# Shaping a minibinder for an Alteromonadales immunity protein

The target is an Immunity protein 35 domain-containing protein from Alteromonadales.

Target sequence: MKINAERAFKILGDELDKLSKESGCELGVIYEDTIQTKDGWIFFYNSSEFLITGDPMDSLAGNGPVFISREGDVKVLDSGRDWEEQL

Starting binder sequence: MLKFVKEPAPTKEEAYESVVEMYKELLEFGVDPKEAYRLFLLFLKYIEENDGPYYIIRIEEVN

The predicted pose of the binder on its target:
């Protein structure tokens, strides 16, 4: 069963909540960087504080984007490789 | 993923040295070289544009 973008965004929220608990920081989506593919969506994120301040001390590094498939599957991608190679 | 943590630096020169070491560590952790270089430049710019306080930049692995 295929999901729409609205459902994908809700699934993303759950995944970012998990990552936030694990990392100890609030996370925000960089909506303008979202990539829609035929197989799903690629969402980019960083710490919410960095997105507000622009201060590099608040930035994350190595925080690979989150892919959500049209079937609702979640895969956290590696930032060190092209996303095309991981899907 | 990685987060940055700061400690006071005695001098501006030590802050610059710390940023160079942070950049090398990002590469050793496998961070995308373009991302690592962008952060390197951003940290350098921050030091250049501010007259202290200066910091030693440390990296913590999280998750």
């Amino acid at each position: 069963m295929k999901i729409n973008a609205e459902r994908a965004f809700k699934i993303l929220g759950d995944e970012l909540d998990k990552l936030s608990k694990e990392s100890g920081c609030e996370l925000g989506v960089i909506y303008e960087d979202t990539i829609q593919t035929k197989d799903g969506w690629i969402f980019f994120y960083n710490s919410s504080e960095f997105l507000i301040t622009g201060d590099p001390m608040d930035s994350l590094a190595g925080n690979g984007p989150v892919f959500i498939s049209r079937e609702g599957d979640v895969k956290v991608l590696d930032s060190g490789r092209d996303w095309e190679e991981q899907l | 993923m990685l987060k940055f943590v700061k400690e006071p630096a005695p001098t501006k020169e030590e802050a610059y040295e710390s940023v160079v070491e942070m950049y090398k560590e990002l590469l050793e952790f496998g961070v995308d070289p373009k991302e690592a270089y962008r952060l390197f430049l951003l940290f350098l710019k921050y030091i250049e544009e501010n007259d202290g306080p200066y910091y030693i930049i440390r990296i913590e692995e999280v998750n």

The structures and outcomes described here are all computed predictions, and none has been tested experimentally.

## The first strand and the helices

What is the best estimate for Met1Glu/Leu39Tyr: does it strengthen, weaken or preserve binding? It weakens it greatly, by this prediction. In the starting design, Met1 on the binder's first strand rests against the target's Tyr45, Leu60 and Asn63, while Leu39 on its second helix only grazes target residues Ser59, Leu60 and Ala61. The candidate cannot be placed on the target with any confidence. A charge in a partly greasy site could be responsible, as could a bulky ring at position 39, but the two cannot be separated. The starting design remains the running best.

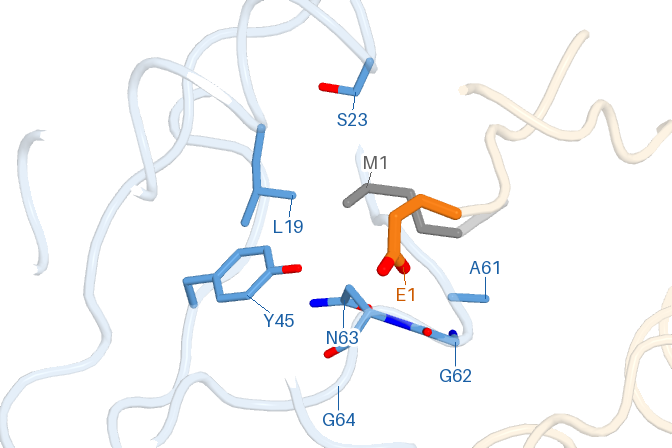
Met1Glu is laid onto the earlier design's pose near target residues including Tyr45 and Asn63, with the old side chain in gray, the new one in orange and the target's residues in blue. The close-ups each come from a single predicted structure, whose polar contacts are dashed; only those that persist from model to model count as bonds in the text.

Does Leu2Tyr compromise recognition of the target? No, predicted recognition is essentially unaffected. Both residues lie against the target's Ala61 and form a backbone-to-backbone hydrogen bond with it, which needs no particular side chain. Elsewhere, the binder's Val31, Asp32 and Leu39 gain contacts, while its Met1 leaves the target's Tyr45 and its Asn63 leaves the target's Glu22. The mutation is not kept.

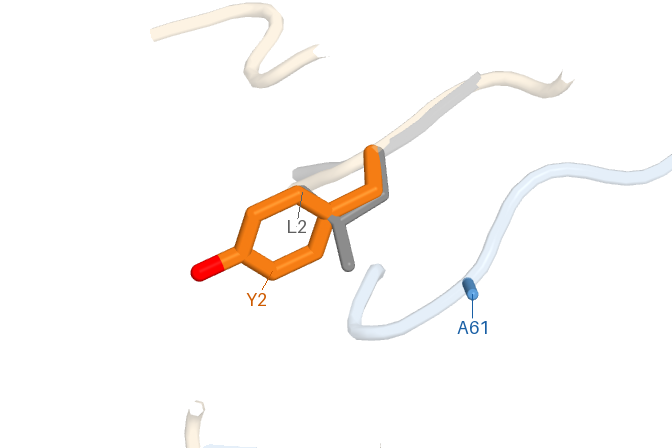
Leu2Tyr is shown beside the target's Ala61.

Is Leu2Val/Leu42Met a gain or a loss for binding? Seemingly neither; the prediction is a wash. Valine preserves the backbone bond and packing with the target's Ala61. On the second helix, Met42 keeps leucine's contact with the target's Pro56 and also reaches Phe50. Both swaps exchange one hydrophobic side chain for another, which may be why they are tolerated. Neither is carried forward.

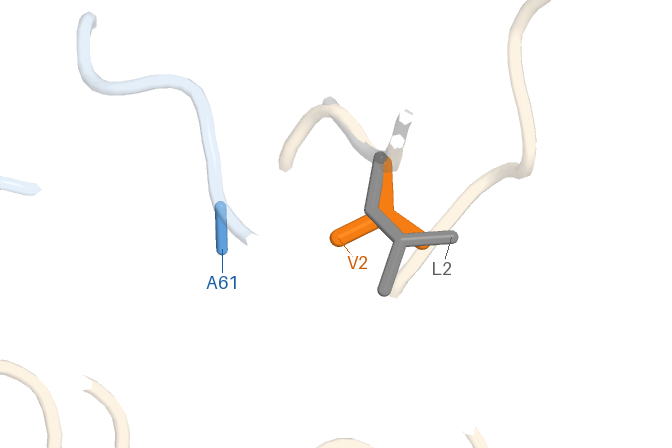
Leu2Val is shown with the target's Ala61.

What happens to binding in the Lys3Glu/Glu35Asp candidate? It is predicted to stay put. The binder's Lys3 hydrogen-bonds to the backbone of the target's Ser23 and leans on Leu60, whereas Glu3 merely brushes Ser59. On the second helix, the shorter Asp35 loses glutamate's hydrogen bond to the backbone of the target's Gly62. A new backbone bond between binder Gly30 and target Gly80 may offset these losses. The running best is unchanged.

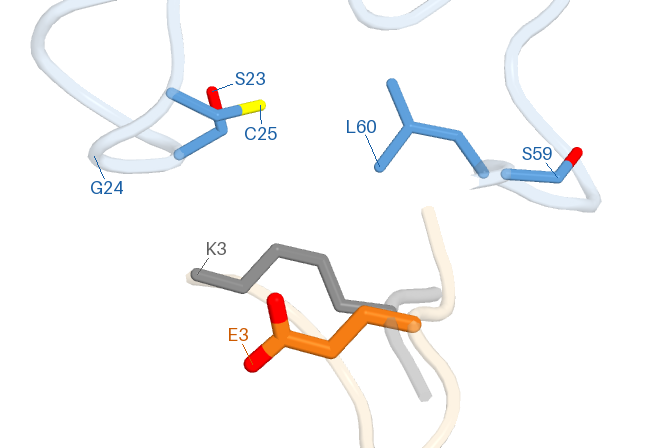
Lys3Glu is shown near target residues including Ser23, Ser59 and Leu60.

True or false: Leu2Tyr/Glu25Asp would cost the binder some of its binding. False; predicted binding is retained. Tyr2 again holds the target's Ala61, and position 25 on the binder's first helix has no lasting target contact with either side chain. Binder Val31 gains a contact with target Gly62, while Met1 leaves the target's Tyr45 and Lys3 releases the target's Ser23 and Leu60, suggesting that those contacts are dispensable. The pair is set aside.

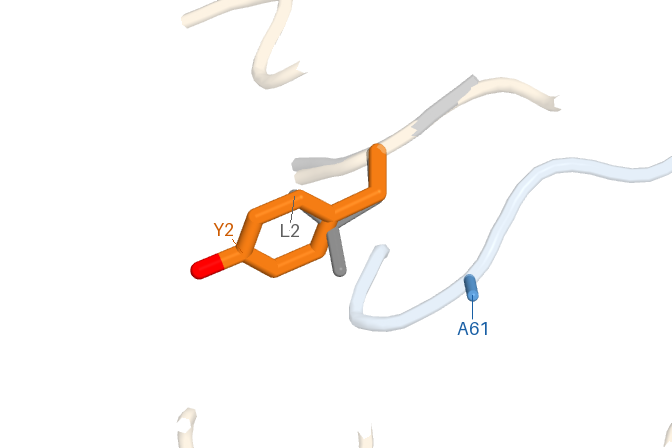
Leu2Tyr appears next to the target's Ala61.

## The second helix, its loop and its neighbors

How does Asp32Gln/Phe43Pro compare with the running best in affinity? It falls far short in the prediction. Asp32, in a binder loop, only skims the target's Ser79 and Gly80, but Phe43 presses against the target's Pro56 and Met57. No reliable bound arrangement emerges for the candidate, and it is dropped. Proline both removes the aromatic ring and tends to disrupt helices, making it the likelier cause, although it is not tested alone.

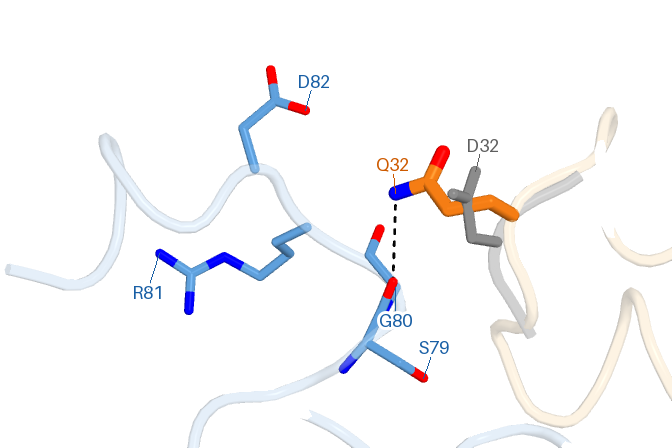
Asp32Gln is shown with the target's Ser79, Gly80, Arg81 and Asp82.

Is Met1Leu/Glu35Asp expected to strengthen, weaken or preserve binding? It weakens it, by this computed estimate. Leu1 still meets the target's Leu60 and Asn63 but trades Tyr45 for Ser23. Asp35 again loses the bond to the target's Gly62, and binder Asn63 leaves target Glu22. Because Glu35Asp is tolerated alongside Lys3Glu, suspicion falls on the branched leucine, which may fit less well than flexible methionine. The two mutations could also act together, and neither is kept.

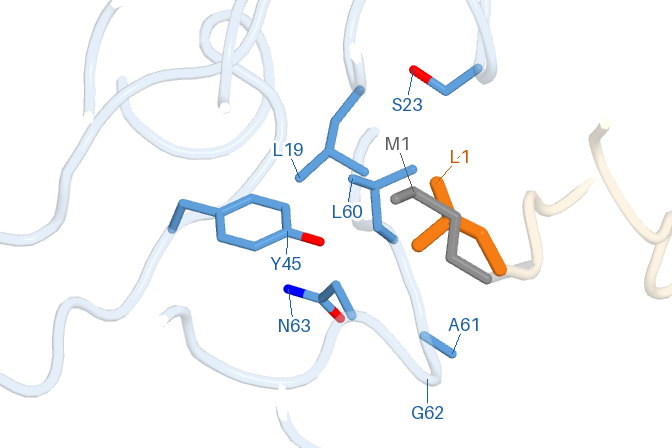
Met1Leu is shown among target residues including Ser23, Tyr45, Leu60 and Asn63.

Does Leu42Ile compromise recognition of the target? Yes, predicted recognition suffers. Either side chain touches the target's Pro56, and the contacts that disappear are those of binder Lys3 with target Ser23 and Leu60. Other candidates lose these without harm, so the contacts do not explain the result. Isoleucine branches closer to the backbone and may sit less comfortably in this helix. Leu42 stays.

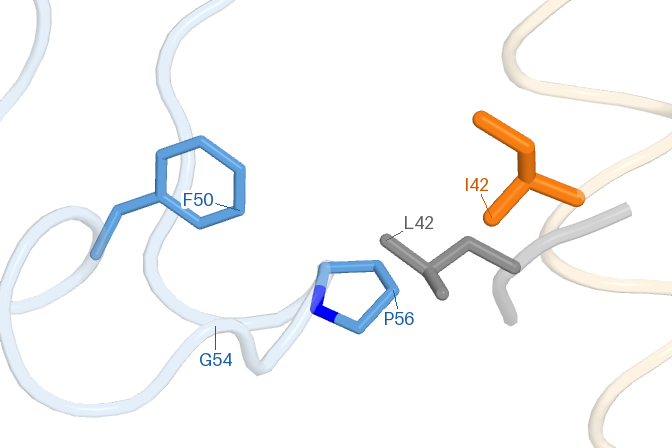
Leu42Ile is shown with the target's Phe50, Gly54 and Pro56.

Would you call Asp32Gly/Glu35Gln a gain or a loss for binding? Seemingly a gain, as modelled. Where Glu35 hydrogen-bonds only to the backbone of the target's Gly62, Gln35 bonds to the backbones of Leu60 and Gly62 and to the target's Asn63 as well. Glutamine's amide can both donate and accept hydrogen bonds, which plausibly suits this target loop better than a carboxylate that only accepts them. Gly32 stays at the edge of the target's Ser79 and Gly80, and binder Lys3 loses its hold on target Ser23 and Leu60. The new bonds point to glutamine, but glycine's flexibility or the removal of a charge at position 32 may contribute too. Both mutations are carried forward in the new running best.

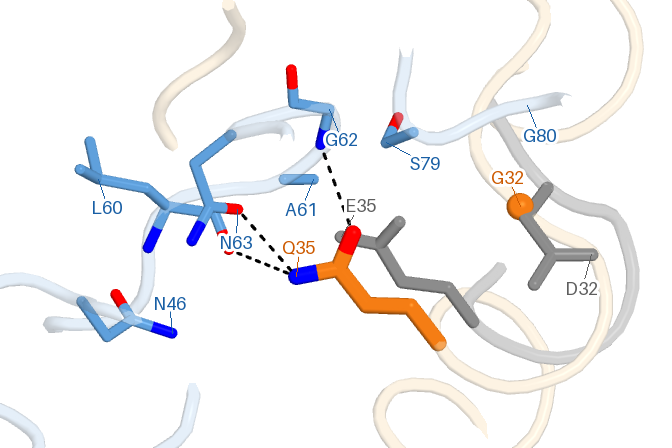
Asp32Gly/Glu35Gln is shown with target residues including Leu60, Gly62, Asn63, Ser79 and Gly80.

## The second helix and the second strand

What happens to binding when Leu44Thr is added? It likely stays put, according to the prediction. Although position 44 follows Phe43 on the binder's second helix, neither leucine nor threonine makes steady contact with the target there. Each residue turns about 100 degrees around a helix, so sequence neighbors can face quite different surroundings. The mutation is not retained.

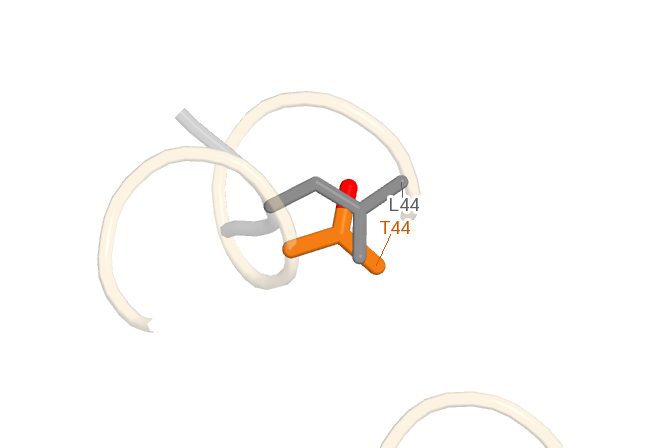
Leu44Thr is shown with no target residue close enough to be drawn.

True or false: Ile57Val would cost the binder some of its grip. False; binding is predicted to hold. In the running best, Ile57 on the binder's second strand makes only glancing contact with the target's Met57. Valine, though smaller, settles against it. Both are branched hydrophobic residues well suited to strands, and the closer contact brings no clear benefit, so Ile57 remains.

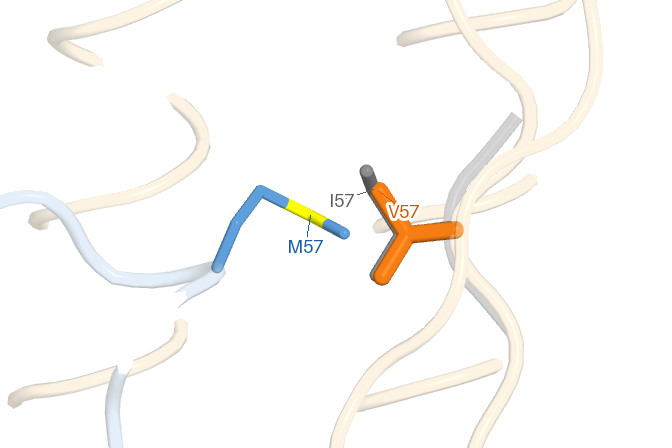
The binder's Ile57Val is shown beside the target's Met57.

How does Leu42Phe measure up to the running best? Its predicted affinity falls short. Leu42 now rests on both Phe50 and Pro56 of the target, and phenylalanine keeps the same partners. Binder Tyr46 and Ile57 gain packing on target Pro56 and Met57, respectively, while binder Leu2 loses its packing on target Ala61. With methionine tolerated and isoleucine and phenylalanine both unfavorable, position 42 seems to depend on shape as well as greasiness. Leucine is kept.

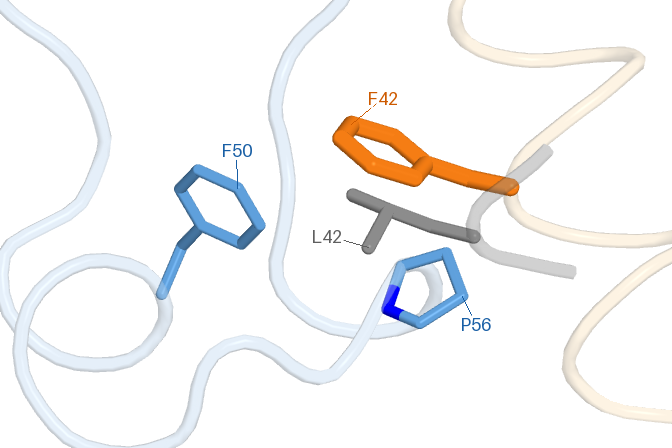
Leu42Phe is shown against the target's Phe50 and Pro56.

What is the best estimate for Tyr46Arg: stronger, weaker or unchanged binding? Stronger, by this prediction. Tyr46, a helical turn beyond the binder's Leu42 and Phe43, has no stable contact with the target in the running best. Arginine forms a salt bridge with the target's Asp55 and lies against Pro56 and Met57. Its chemistry appears to match this loop well, with a positive tip for the acid and a long hydrocarbon stem for the nonpolar residues beside it. As the only mutation in this candidate, Tyr46Arg earns the credit, and it joins Asp32Gly/Glu35Gln in the running best.

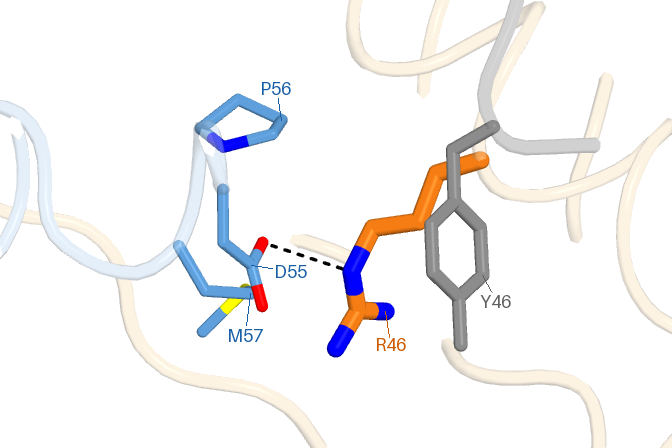
Tyr46Arg is shown with the target's Asp55, Pro56 and Met57.

## The helix flanks and the first strand

Does Tyr37Glu compromise recognition of the target? No, modelled recognition is about the same. Replacing an aromatic ring with an acid is a large chemical change, but neither side chain at this position on the second helix engages the target consistently. That probably explains the indifference, and the mutation is left behind.

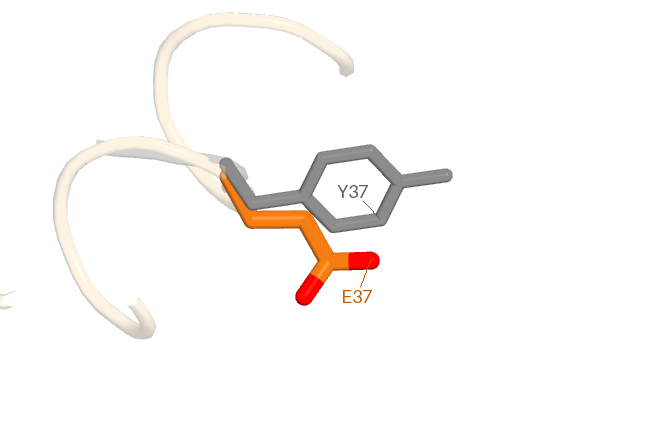
Tyr37Glu is shown without target residues, as none is near enough to draw.

Is Lys3Leu a gain or a loss for binding? Seemingly neither, as computed. By this stage, Lys3 on the binder's first strand only brushes the target's Ser59. Leucine finds a natural hydrophobic partner in the target's Leu60, yet the contact brings no evident advantage. Together with the earlier tolerance of glutamate, this suggests that position 3 contributes little. The running best keeps its lysine.

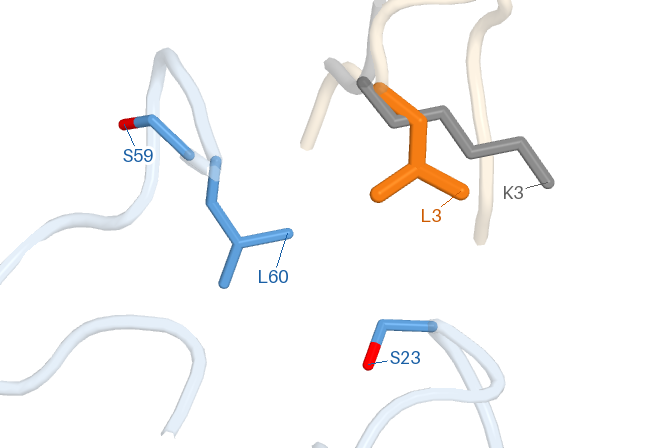
Lys3Leu is shown near the target's Ser23, Ser59 and Leu60.

What happens to binding in the Phe29Val candidate? It is expected to stay where it is. Position 29 on the binder's first helix makes no persistent target contact with either the large ring or the smaller valine. Binder Met1 regains its contact with the target's Tyr45, another sign that this contact can come and go with little consequence. The mutation is not adopted.

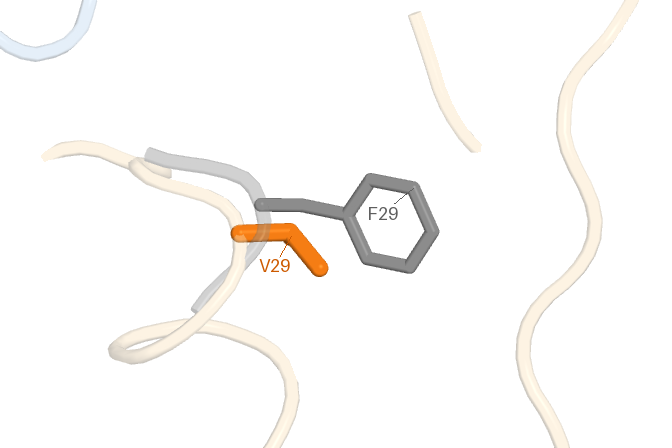
Phe29Val is shown with no target residue within drawing distance.

True or false: Leu2Tyr would cost the current running best some of its binding. False; binding is retained in the prediction. As in the starting design, tyrosine keeps both the backbone hydrogen bond and the packing with the target's Ala61. Leucine, valine and tyrosine all serve here, which suggests that backbone placement matters more than side-chain size. Leu2 stays.

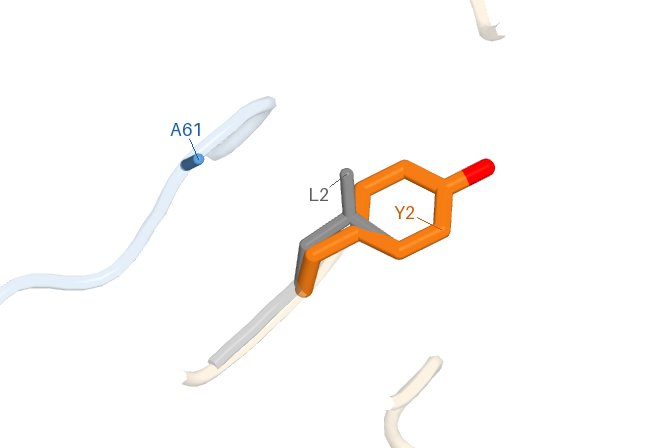
Leu2Tyr is drawn alongside the target's Ala61.

How does Phe4Trp compare with the running best in its affinity for the target? It is predicted to fall far short. Phe4, on the binder's first strand, nestles against the target's Met57, Ser59 and Ala61. Tryptophan still packs against Met57 and Ala61 and adds hydrogen bonds to the target backbone at Pro56 and Ser59. However, binder Met1 shifts from the target's Asn63 to Ser23, and binder Val62 loses its contact with that serine. The larger ring may push the strands out of position, at a cost the new bonds cannot repay. Phe4 is kept.

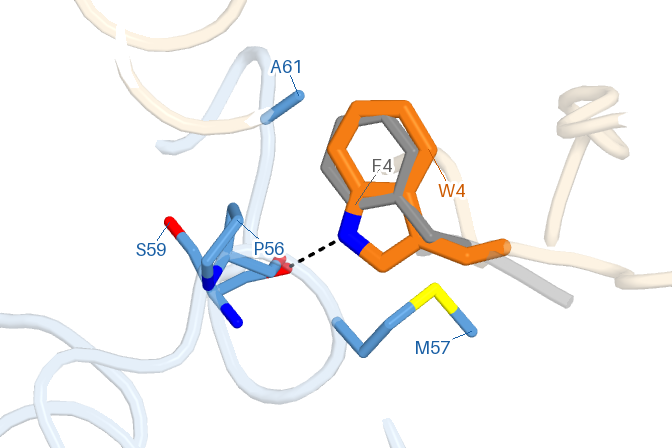
Phe4Trp is shown with the target's Pro56, Met57, Ser59 and Ala61.

## The whole interface

The best design overall carries Asp32Gly/Glu35Gln/Tyr46Arg. It is predicted to be far better than the starting design, and its interface is modelled with confidence.

Final binder sequence: MLKFVKEPAPTKEEAYESVVEMYKELLEFGVGPKQAYRLFLLFLKRIEENDGPYYIIRIEEVN

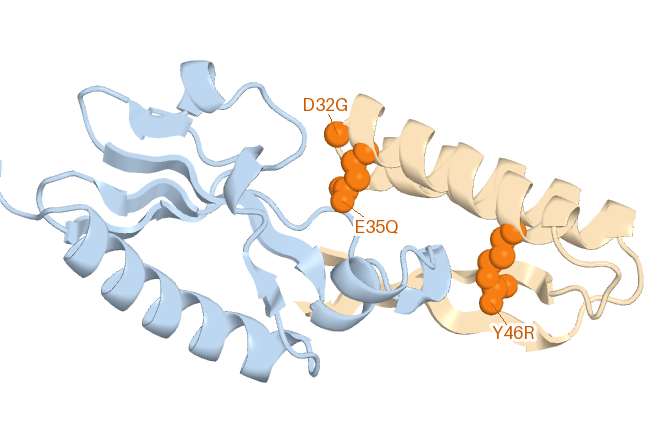
The final complex is shown with the target in pale blue, the binder in pale orange and the side chains that differ from the start as orange spheres.

The predictions favor a binder that engages the target's stretch from Asp55 to Asn63 at both ends. At one end, they favor arginine at binder position 46, pairing with the target's Asp55 while covering Pro56 and Met57. At the other, they favor glutamine at position 35, tested only together with Gly32, for hydrogen bonds to the target's Leu60, Gly62 and Asn63.

Around these polar contacts, the predictions favor hydrophobic side chains of a fitting size: the binder's Phe4 against target Met57 and Ala61, its Phe43 against Pro56 and Met57, its Leu42 (or perhaps methionine) against Phe50 and Pro56, and probably its Met1 against Leu60 and Asn63. Binder position 2 appears to need mainly its backbone bond, while positions 3, 25, 29, 37, 44 and 57 tolerate the substitutions tried.

The mutations to avoid, by these predictions, are tryptophan at position 4 and isoleucine or phenylalanine at position 42. Proline at 43, glutamate or leucine at 1 and tyrosine at 39 are also suspect, though each appears only in a pair. On this target, the predictions favor well-matched polar contacts added around a hydrophobic center that keeps its shape.